The target is a YlbF family regulator from Clostridia, possibly a single domain of it.

Target sequence: MSVSERAYELAKTLRESEEYRKYAEAKEKLQKDEENANMLQEFRRKQIELQIAEMAGEDIENCLEQLESIYQVLSMNPVVNEFLTAEYRLARLMTDVNRIIGEALDLWIDLDYVKKYMN

Starting nanobody, numbered sequentially along the chain: QVQLQESGGGLVQAGGSLRLSCAASGQVFGIYLMGWFRQAPGKEREFVALIEWRNGETYYADSVQGRFTISRDNAETTVYLQMNSLKPEDTAVYYCAAINGFGFLSRGNDKYWGQGTQVTVSS

Folding the sequences together gives this model.
């Protein structure tokens, strides 16, 4: 079985996971109410603003305060909170998958070897 | 473990155009933001443009809005910055940046920088 065929099997398993199912269900509920979707969009924009400020070396304290304030409002909305929780759990699963693949590849590719021949 | 390679910098007269490219290689699967920052001599690094990888949404600094366009090539994990109507104040080292990760907040994300490409706009 090829690497590609194994990757499709992994994708199928991920799509059948509890994490993805809850994420998909919560996303559908969120999209049915424009107000809820707009609240999440505002939160996303503030997250991007924070990332930009941090990478520019700017003081992020004000942006963090705004983000925390928005999050408090979002956490009181059951539909938005359910989505944020489901998204977090799915992101953790995806991080675990990526870690497993990365560790397997690092076991066969020595970083000192790469540095030696690339730098 | 993401390497970024910029190209396309150079000297150009005011009013001219340049197109920067940045190709990402290595563990590019987690990339969710790519784009450009710049740093002029004696100044702090500043944001220029970013693109959200999964949905293509773009973000620009006010100083470049309408003059610069960020775009991407999904197949090659490459971003471009088309810089039009260049001004002497656009003179800087332009750095490609990529953010890799699934983090909900910025602290969980890996950040990568290119080596920079010089853009000089003469009057």
């Amino acid at each position: 079985m090829s690497v590609s065929e194994r990757a499709y099997e992994l994708a199928k398993t991920l799509r059948e996971s509890e994490e993805y199912r809850k994420y998909a269900e919560a996303k559908e509920k969120l999209q049915k109410d424009e107000e809820n979707a707009n609240m999440l969009q505002e939160f996303r924009r503030k997250q991007i603003e924070l990332q930009i400020a941090e990478m520019a070396g700017e003081d992020i304290e004000n942006c963090l305060e705004q983000l925390e304030s928005i999050y408090q409002v979002l956490s009181m909305n059951p539909v938005v909170n359910e989505f944020l929780t489901a998204e977090y759990r799915l992101a953790r699963l995806m991080t675990d998958v990526n870690r497993i693949i990365g560790e397997a590849l690092d076991l066969w590719i020595d970083l000192d070897y790469v540095k030696k021949y690339m730098n | 473990q993401v390497q970024l390679q910029e190209s396309g910098g150079g000297l150009v007269q005011a009013g001219g155009s340049l197109r920067l490219s940045c190709a990402a290689s290595g563990q590019v699967f987690g990339i969710y933001l790519m784009g450009w920052f710049r740093q002029a001599p004696g100044k702090e690094r500043e944001f220029v443009a970013l693109i959200e990888w999964r949905n293509g949404e773009t973000y620009y600094a006010d100083s470049v809005q309408g003059r610069f366009t960020i775009s991407r090539d999904n197949a090659e994990t490459t971003v471009y910055l088309q810089m039009n109507s260049l001004k002497p104040e656009d003179t800087a080292v332009y750095y490609c940046a990529a953010i890799n990760g699934f983090g909900f907040l910025s602290r969980g994300n890996d950040k990568y920088w290119g080596q920079g490409t010089q853009v000089t706009v003469s009057s």

All structures and effects described here come from a structure prediction model rather than from measurement, and real binding may differ.

The first variant modelled combines Phe102Tyr and Lys111Ser, and appears to leave binding unaffected. In the binder's CDR3 loop, Tyr102 rests on target Ala91 and Met94 as phenylalanine does. Ser111 gives up a salt bridge to target Glu54 and only grazes Met55, at no evident net cost. The starting design remains the baseline, against which the next variant is judged.

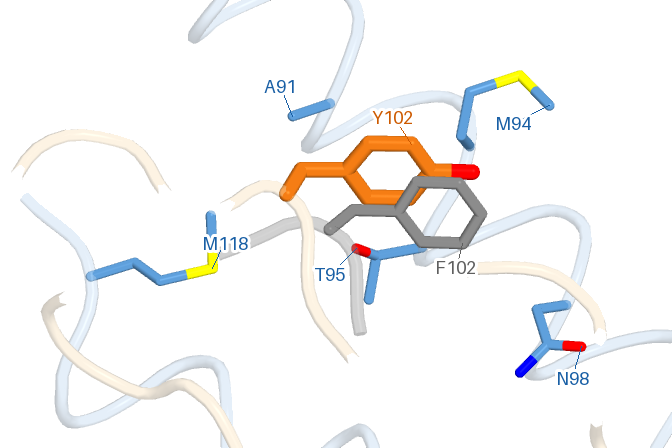
Phe102Tyr near target Ala91 and Met94, with the old side chain in gray, the new one in orange and target residues in blue. Here and below, any dashes link polar atoms that lie close in one sampled model; the text follows the consensus of the predictions, so the two can differ.

Phe29Tyr with Asn109Val seems neutral for predicted binding. In CDR1, position 29 loses a marginal contact with target Asn98, while in CDR3 valine cannot keep the hydrogen bond to target Gln51. Neither interaction looks essential, and neither change is retained.

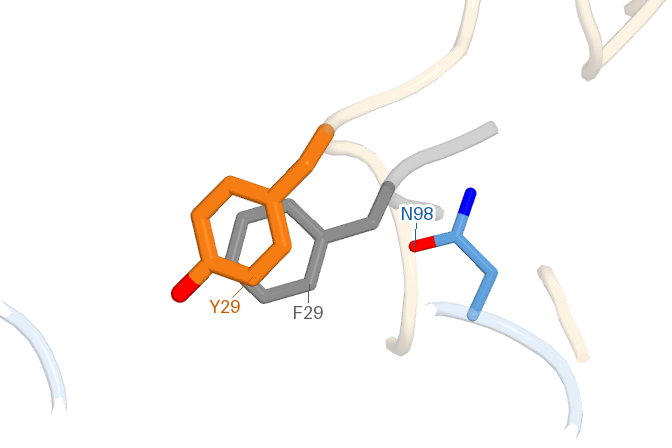
Phe29Tyr beside target Asn98.

With Leu50Gln, Phe102Trp and Asn109Leu, the binder may well bind far less avidly. The model cannot place it reliably, so the new contacts are unknown. A polar glutamine in CDR2 may suit target Ile52 poorly, or tryptophan may crowd target Ala91 and Met94.

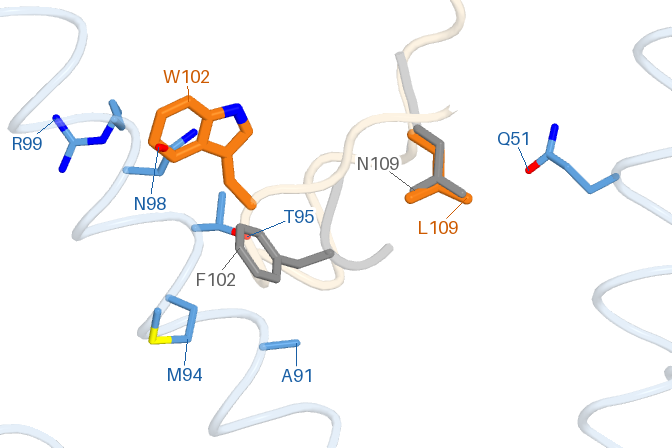
Phe102Trp and Asn109Leu, laid onto the baseline pose, near target Gln51, Ala91 and Met94.

Tyr32Trp, Ile99Tyr and Leu105Met together are expected to weaken binding, and the docking is again uncertain. In the baseline, CDR3 Ile99 lies against target Gln51 and Met55, where a tyrosine ring may not fit. The larger CDR1 residue and the replacement of the leucine on target Leu67 could also contribute.

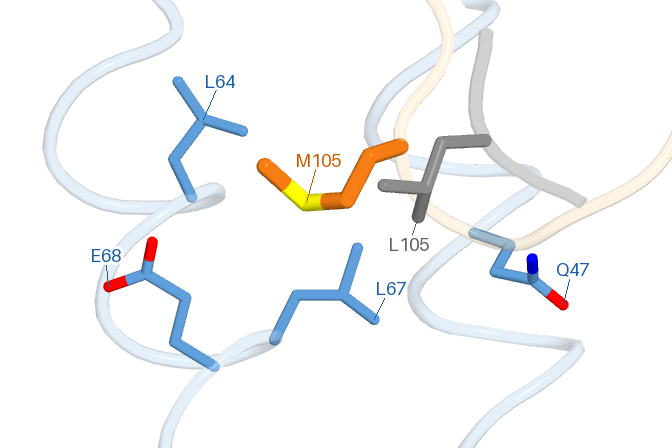
Leu105Met near target Gln47, Leu64 and Leu67.

For Ile99Val, Phe104His and Asn109His, the prediction is better binding. Val99 stays on target Met55, and His109 only brushes target Gln51, which now forms a hydrogen bond with binder Lys111. His104 keeps target Phe43 and the backbone hydrogen bond to Gln47, but trades Leu84 and Glu87 for Tyr71. The smaller residues at 99 and 104 may let CDR3 settle more comfortably. All three changes enter the baseline.

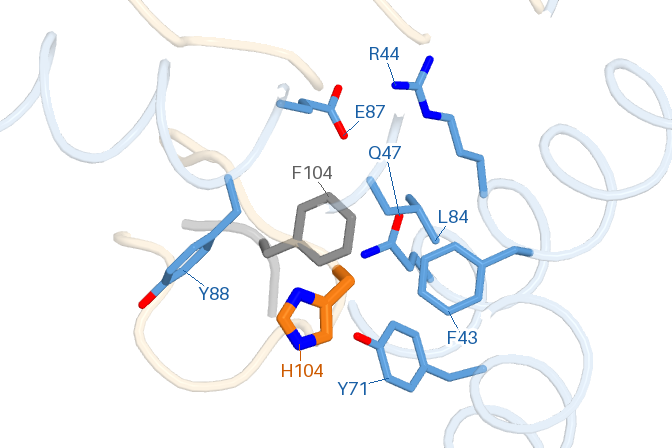
Phe104His among target Phe43, Gln47, Tyr71 and Glu87.

The next variant carries Val99Leu, Phe102Val and Leu105Ser, and its computed affinity falls sharply. No dependable complex emerges. Shortening the side chains that cover target Ala91 and Leu67 plausibly removes hydrophobic contact, while leucine changes the shape presented to target Met55.

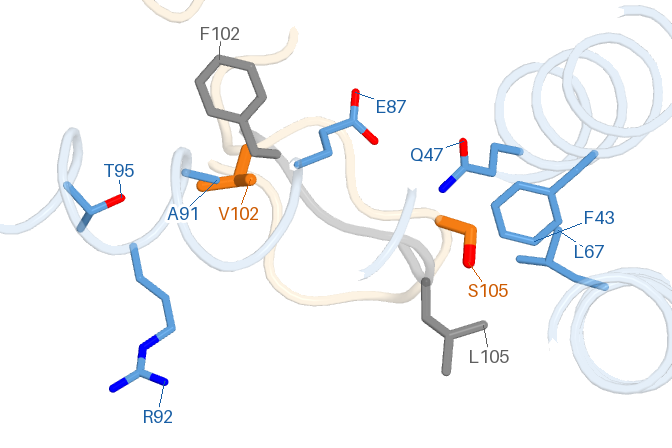
Phe102Val and Leu105Ser, laid onto the baseline pose, near target Leu67 and Ala91.

Modelling Tyr32Glu, Tyr59Asn and Gly103Ala suggests severely impaired binding, with no settled orientation. CDR2 Tyr59 loses the ring that covers target Ile48, and position 32 brings a charge near target Gln51. Position 103, whose backbone bonds to target Gln47, gains a methyl group. These effects cannot be separated.

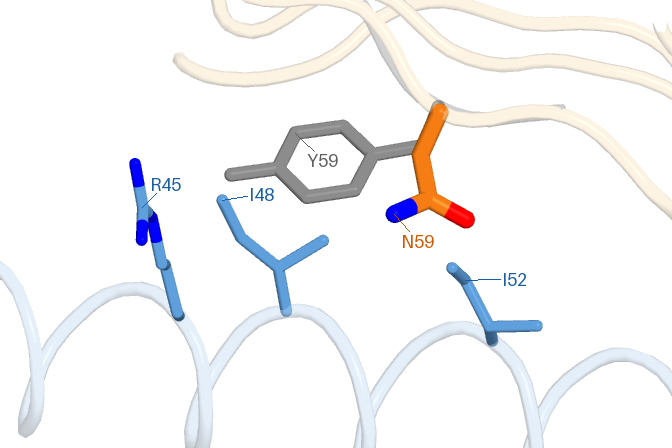
Tyr59Asn, laid onto the baseline pose, near target Arg45, Ile48 and Ile52.

Glu52Tyr, Arg54His and Tyr59Pro, all in CDR2, seem very damaging to predicted binding. Removing Arg54 should relieve repulsion from target Arg44, yet the binder's position is left unresolved. Both residues touching target Ile48 from this loop are replaced, and proline may also distort the backbone.

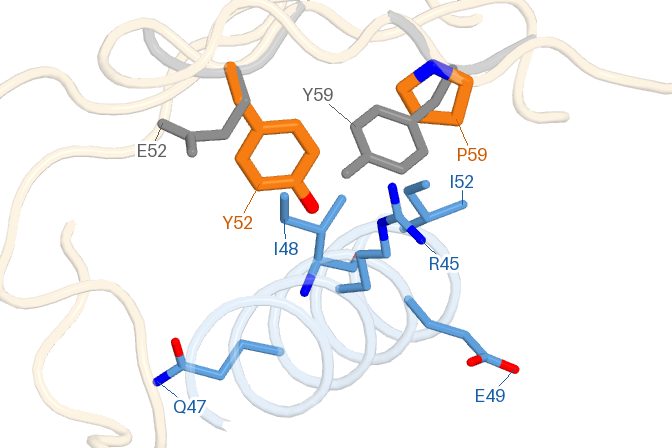
Glu52Tyr and Tyr59Pro, laid onto the baseline pose, near target Arg45, Ile48 and Ile52.

With Val28Thr, Leu105Val and Lys111Thr, the modelled binder may well hold the target less tightly. Position 28 stays clear of the target, and Val105 meets target Gln47 instead of Leu67. Thr111 retains target Met55 but loses the bonds to Gln51 and Glu54. Binder His104 also loses its backbone hydrogen bond, and a new salt bridge from binder Arg54 to target Glu87 apparently fails to compensate.

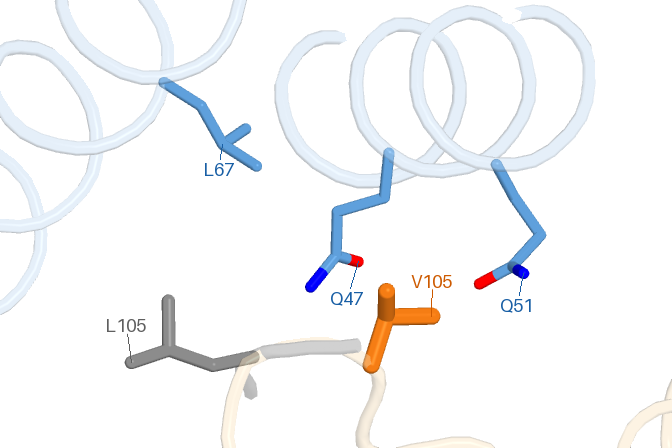
Leu105Val near target Gln47, Gln51 and Leu67.

Thr58Pro with Gly103Leu is expected to improve binding. Leu103 preserves the backbone hydrogen bond to target Gln47 and adds side-chain packing against Arg44 and Gln47. Binder Glu52 gains a salt bridge to target Arg44, although His104 loses its backbone bond to Gln47. The added packing is a plausible cause, but Pro58, which makes no lasting contact, could act through the shape of CDR2. Both are carried forward.

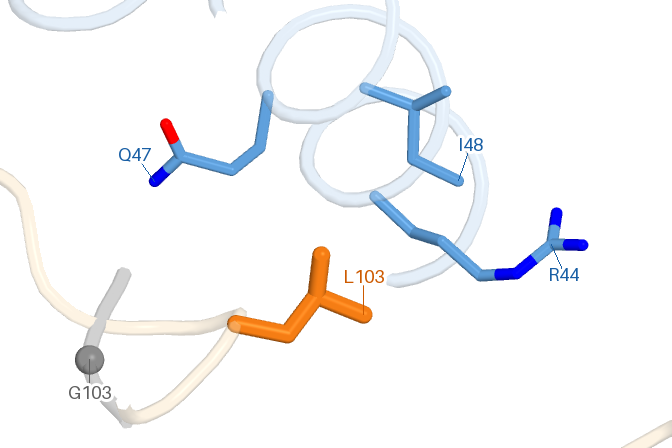
Gly103Leu, with the old binder laid onto the new pose, near target Arg44, Gln47 and Ile48.

For Glu52Leu, His104Arg and Leu105Val, the prediction is much worse binding. Leu52 exchanges the salt bridge to target Arg44 for contact with Ile48. In the baseline, His104 lies against target Leu40, Phe43 and Leu84 and hydrogen bonds to Glu87, whereas arginine merely skims Gln47 and Leu67. As the binder shifts, Val105 reaches target Phe43 and Leu67 but lacks the backbone bond to Gln47. The long, charged arginine may fit histidine's largely hydrophobic site poorly.

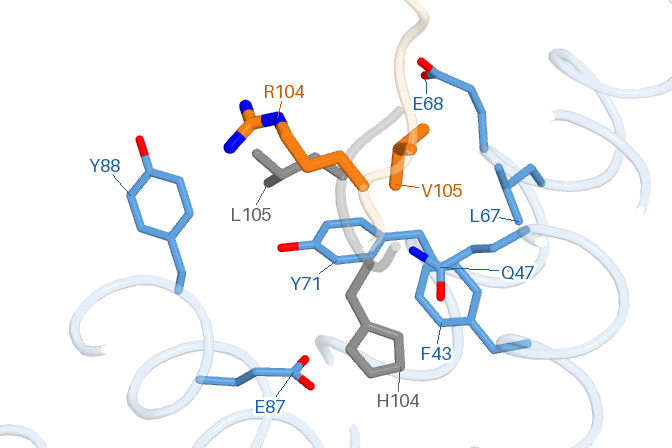
His104Arg and Leu105Val near target Phe43, Gln47, Leu67 and Glu87.

A further variant introduces Glu52Asn, Trp53Leu, Arg54Asn and Ser106Ile, and computed affinity rises. Where serine scarcely reaches target Gln47, Ile106 packs against Leu67, Glu68 and Tyr71. Asn52 touches target Ile48, while positions 53 and 54 make no persistent contact. The binder repositions, bringing its Tyr32 onto target Arg44 and Ile48 and pairing its Glu57 with target Arg45. The new packing may outweigh the salt bridges lost at 52 and 54, though no change is tested alone. All four join the baseline.

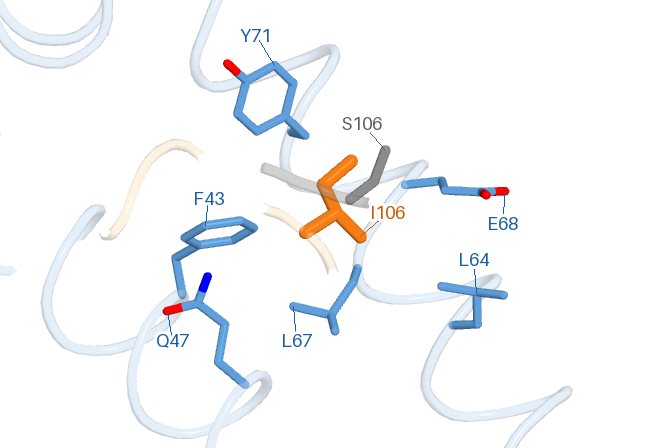
Ser106Ile near target Leu67, Glu68 and Tyr71.

In the model, His104Pro, His109Tyr, Asp110Ser and Lys111Thr appear to impair binding greatly. His104 now sits against target Leu84, Glu87 and Tyr88, with side-chain and backbone hydrogen bonds to Glu87. Proline, lacking both the imidazole and a backbone NH, touches only Gln47. Tyr109 bonds to target Glu54, but Thr111 loses both of lysine's polar links, Ser110 makes no stable contact, and the binder moves.

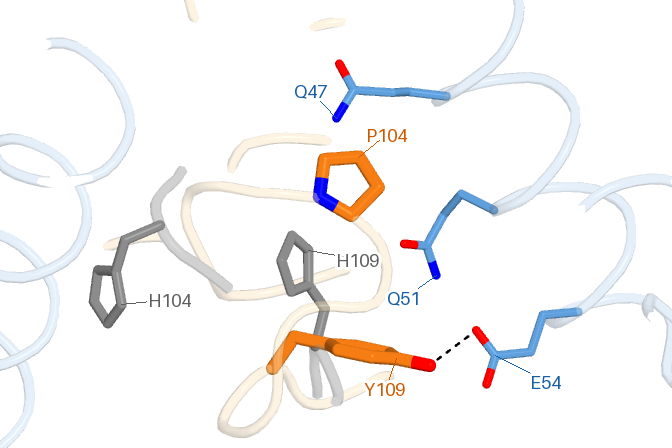
His104Pro and His109Tyr, with the old binder laid onto the new pose, near target Gln47, Gln51 and Glu54.

Tyr32Phe, Gly101Asp and Phe102His seem to hurt predicted binding badly. Asp101 replaces a backbone hydrogen bond to target Arg44 with a salt bridge, but Phe32 keeps only target Ile48 and His102 leaves target Glu87 and Ala91. In the altered pose, binder Leu103 also loses target Arg44, Phe83 and its backbone bond to Glu87. One new charge pair seems a poor exchange for a well-seated loop.

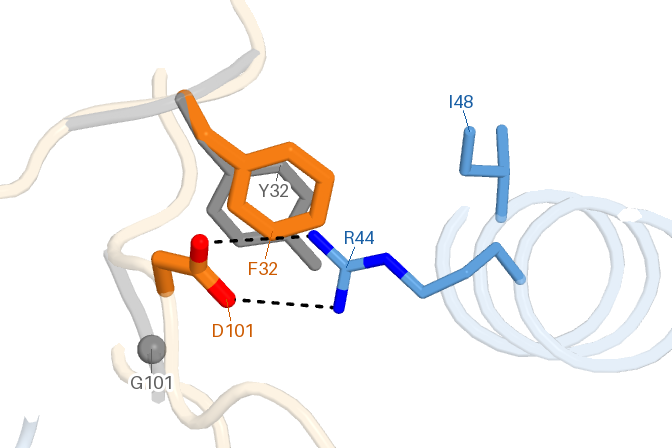
Tyr32Phe and Gly101Asp, with the old binder laid onto the new pose, near target Arg44 and Ile48.

With Leu50Arg, Asn55Arg and Glu57Pro, binding may well be far weaker, and the model finds no convincing arrangement. Arg50 puts a charge where leucine meets the hydrophobic target Ile52, and Pro57 cannot form the salt bridge to target Arg45. Position 55 has no stable contact to lose, but its added positive charge may be unwelcome near the target's arginines.

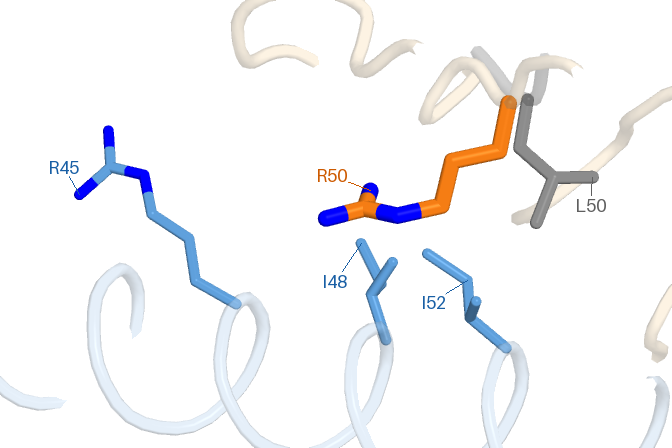
Leu50Arg, laid onto the baseline pose, near target Arg45, Ile48 and Ile52.

His104Phe, Leu105Val, His109Tyr and Lys111Thr are expected to weaken binding greatly. Phe104 touches target Glu87 without hydrogen bonding, and Val105 loses its backbone bond to target Gln47. Tyr109 keeps only target Gln51, and Thr111 only Met55. The starting design also has Phe104, so any preference for histidine may depend on the surrounding loop, which here is displaced.

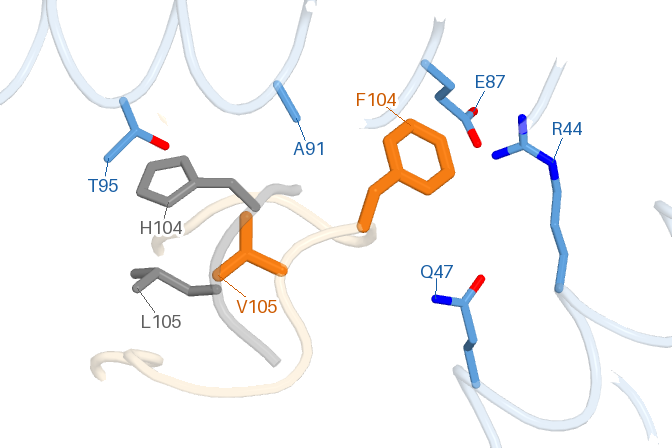
His104Phe and Leu105Val, with the old binder laid onto the new pose, near target Gln47, Glu87 and Ala91.

For Asn55Asp with Lys111Ser, the prediction is far poorer binding. Position 55 remains out of contact, while serine is too short to replace lysine's links to target Gln51 and Glu54. Binder His109 gains hydrogen bonds to target Gln47 and Gln51, but binder Tyr32 and Asn52 slip off target Ile48. Since the first variant tolerates Ser111, the lysine may matter mainly in the later binding arrangement.

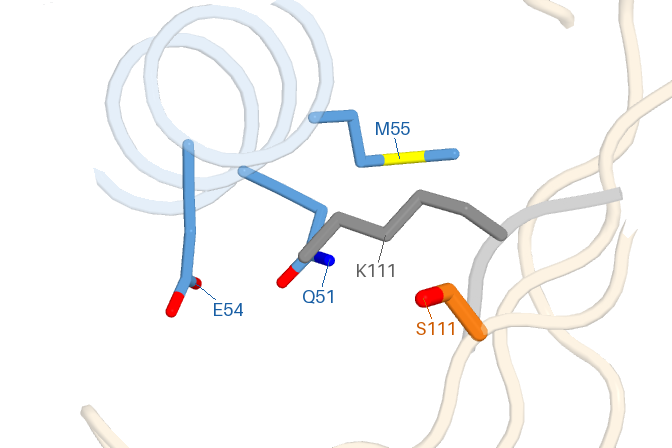
Lys111Ser near target Gln51, Glu54 and Met55.

When Asn100Lys accompanies Lys111Ser, computed affinity drops steeply. Neither residue at CDR3 position 100 engages the target steadily, and Ser111 makes only glancing contact with target Gln51 and Met55. The binder shifts and loses the same Tyr32 and Asn52 packing. This repetition suggests that Lys111 helps hold the orientation, although the accompanying changes could act indirectly.

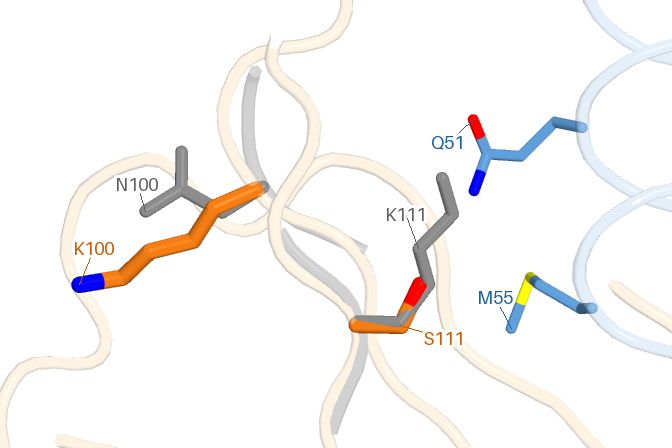
Lys111Ser and Asn100Lys, with the old binder laid onto the new pose, near target Gln51 and Met55.

The best design overall is therefore the baseline carrying Glu52Asn, Trp53Leu, Arg54Asn, Thr58Pro, Ile99Val, Gly103Leu, Phe104His, Ser106Ile and Asn109His. It is predicted to bind far better than the starting nanobody, with moderate confidence in the modelled interface.

Final sequence: QVQLQESGGGLVQAGGSLRLSCAASGQVFGIYLMGWFRQAPGKEREFVALINLNNGEPYYADSVQGRFTISRDNAETTVYLQMNSLKPEDTAVYYCAAVNGFLHLIRGHDKYWGQGTQVTVSS

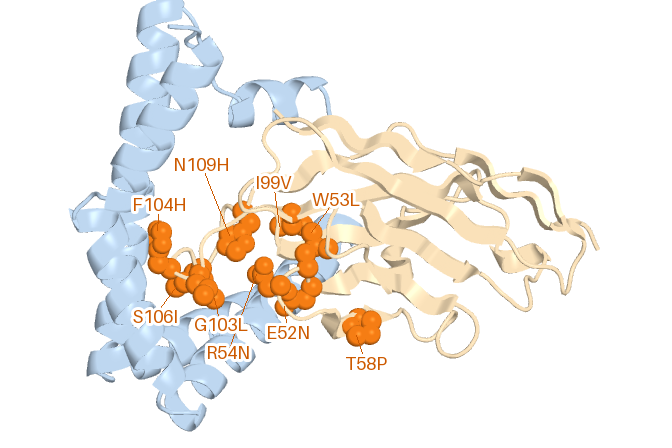
The whole final complex, with the target in pale blue, the binder in pale orange and side chains that differ from the start as orange spheres.

The predictions favor a binder that covers the target helix bearing Ile48, Ile52 and Met55 with hydrophobic side chains. Binder Tyr32, Leu33 and Tyr59 meet the first of these, Phe47 and Leu50 the second, and Phe37, a compact Val99 and Trp113 the third. Along the same helix, favored designs pair binder Glu57 with target Arg45, and use the long, positive Lys111 to reach target Gln51 and Glu54.

CDR3 carries much of the remaining interface. The predictions favor phenylalanine at 102 beside target Ala91 (tyrosine is tolerated early on), leucine at 103 against target Arg44 and Phe83, and histidine at 104 to pack and hydrogen bond at target Glu87. They also favor leucine at 105, whose backbone bonds to target Gln47, and isoleucine at 106 over target Leu67 and Tyr71.

They disfavor variants with polar or charged residues at 50, larger residues at 99, no ring at 59, replacements for Tyr32 or Leu105, or a short side chain at 111 in the later designs. Because every variant combines changes, these preferences remain inferences, best supported where the same pattern recurs.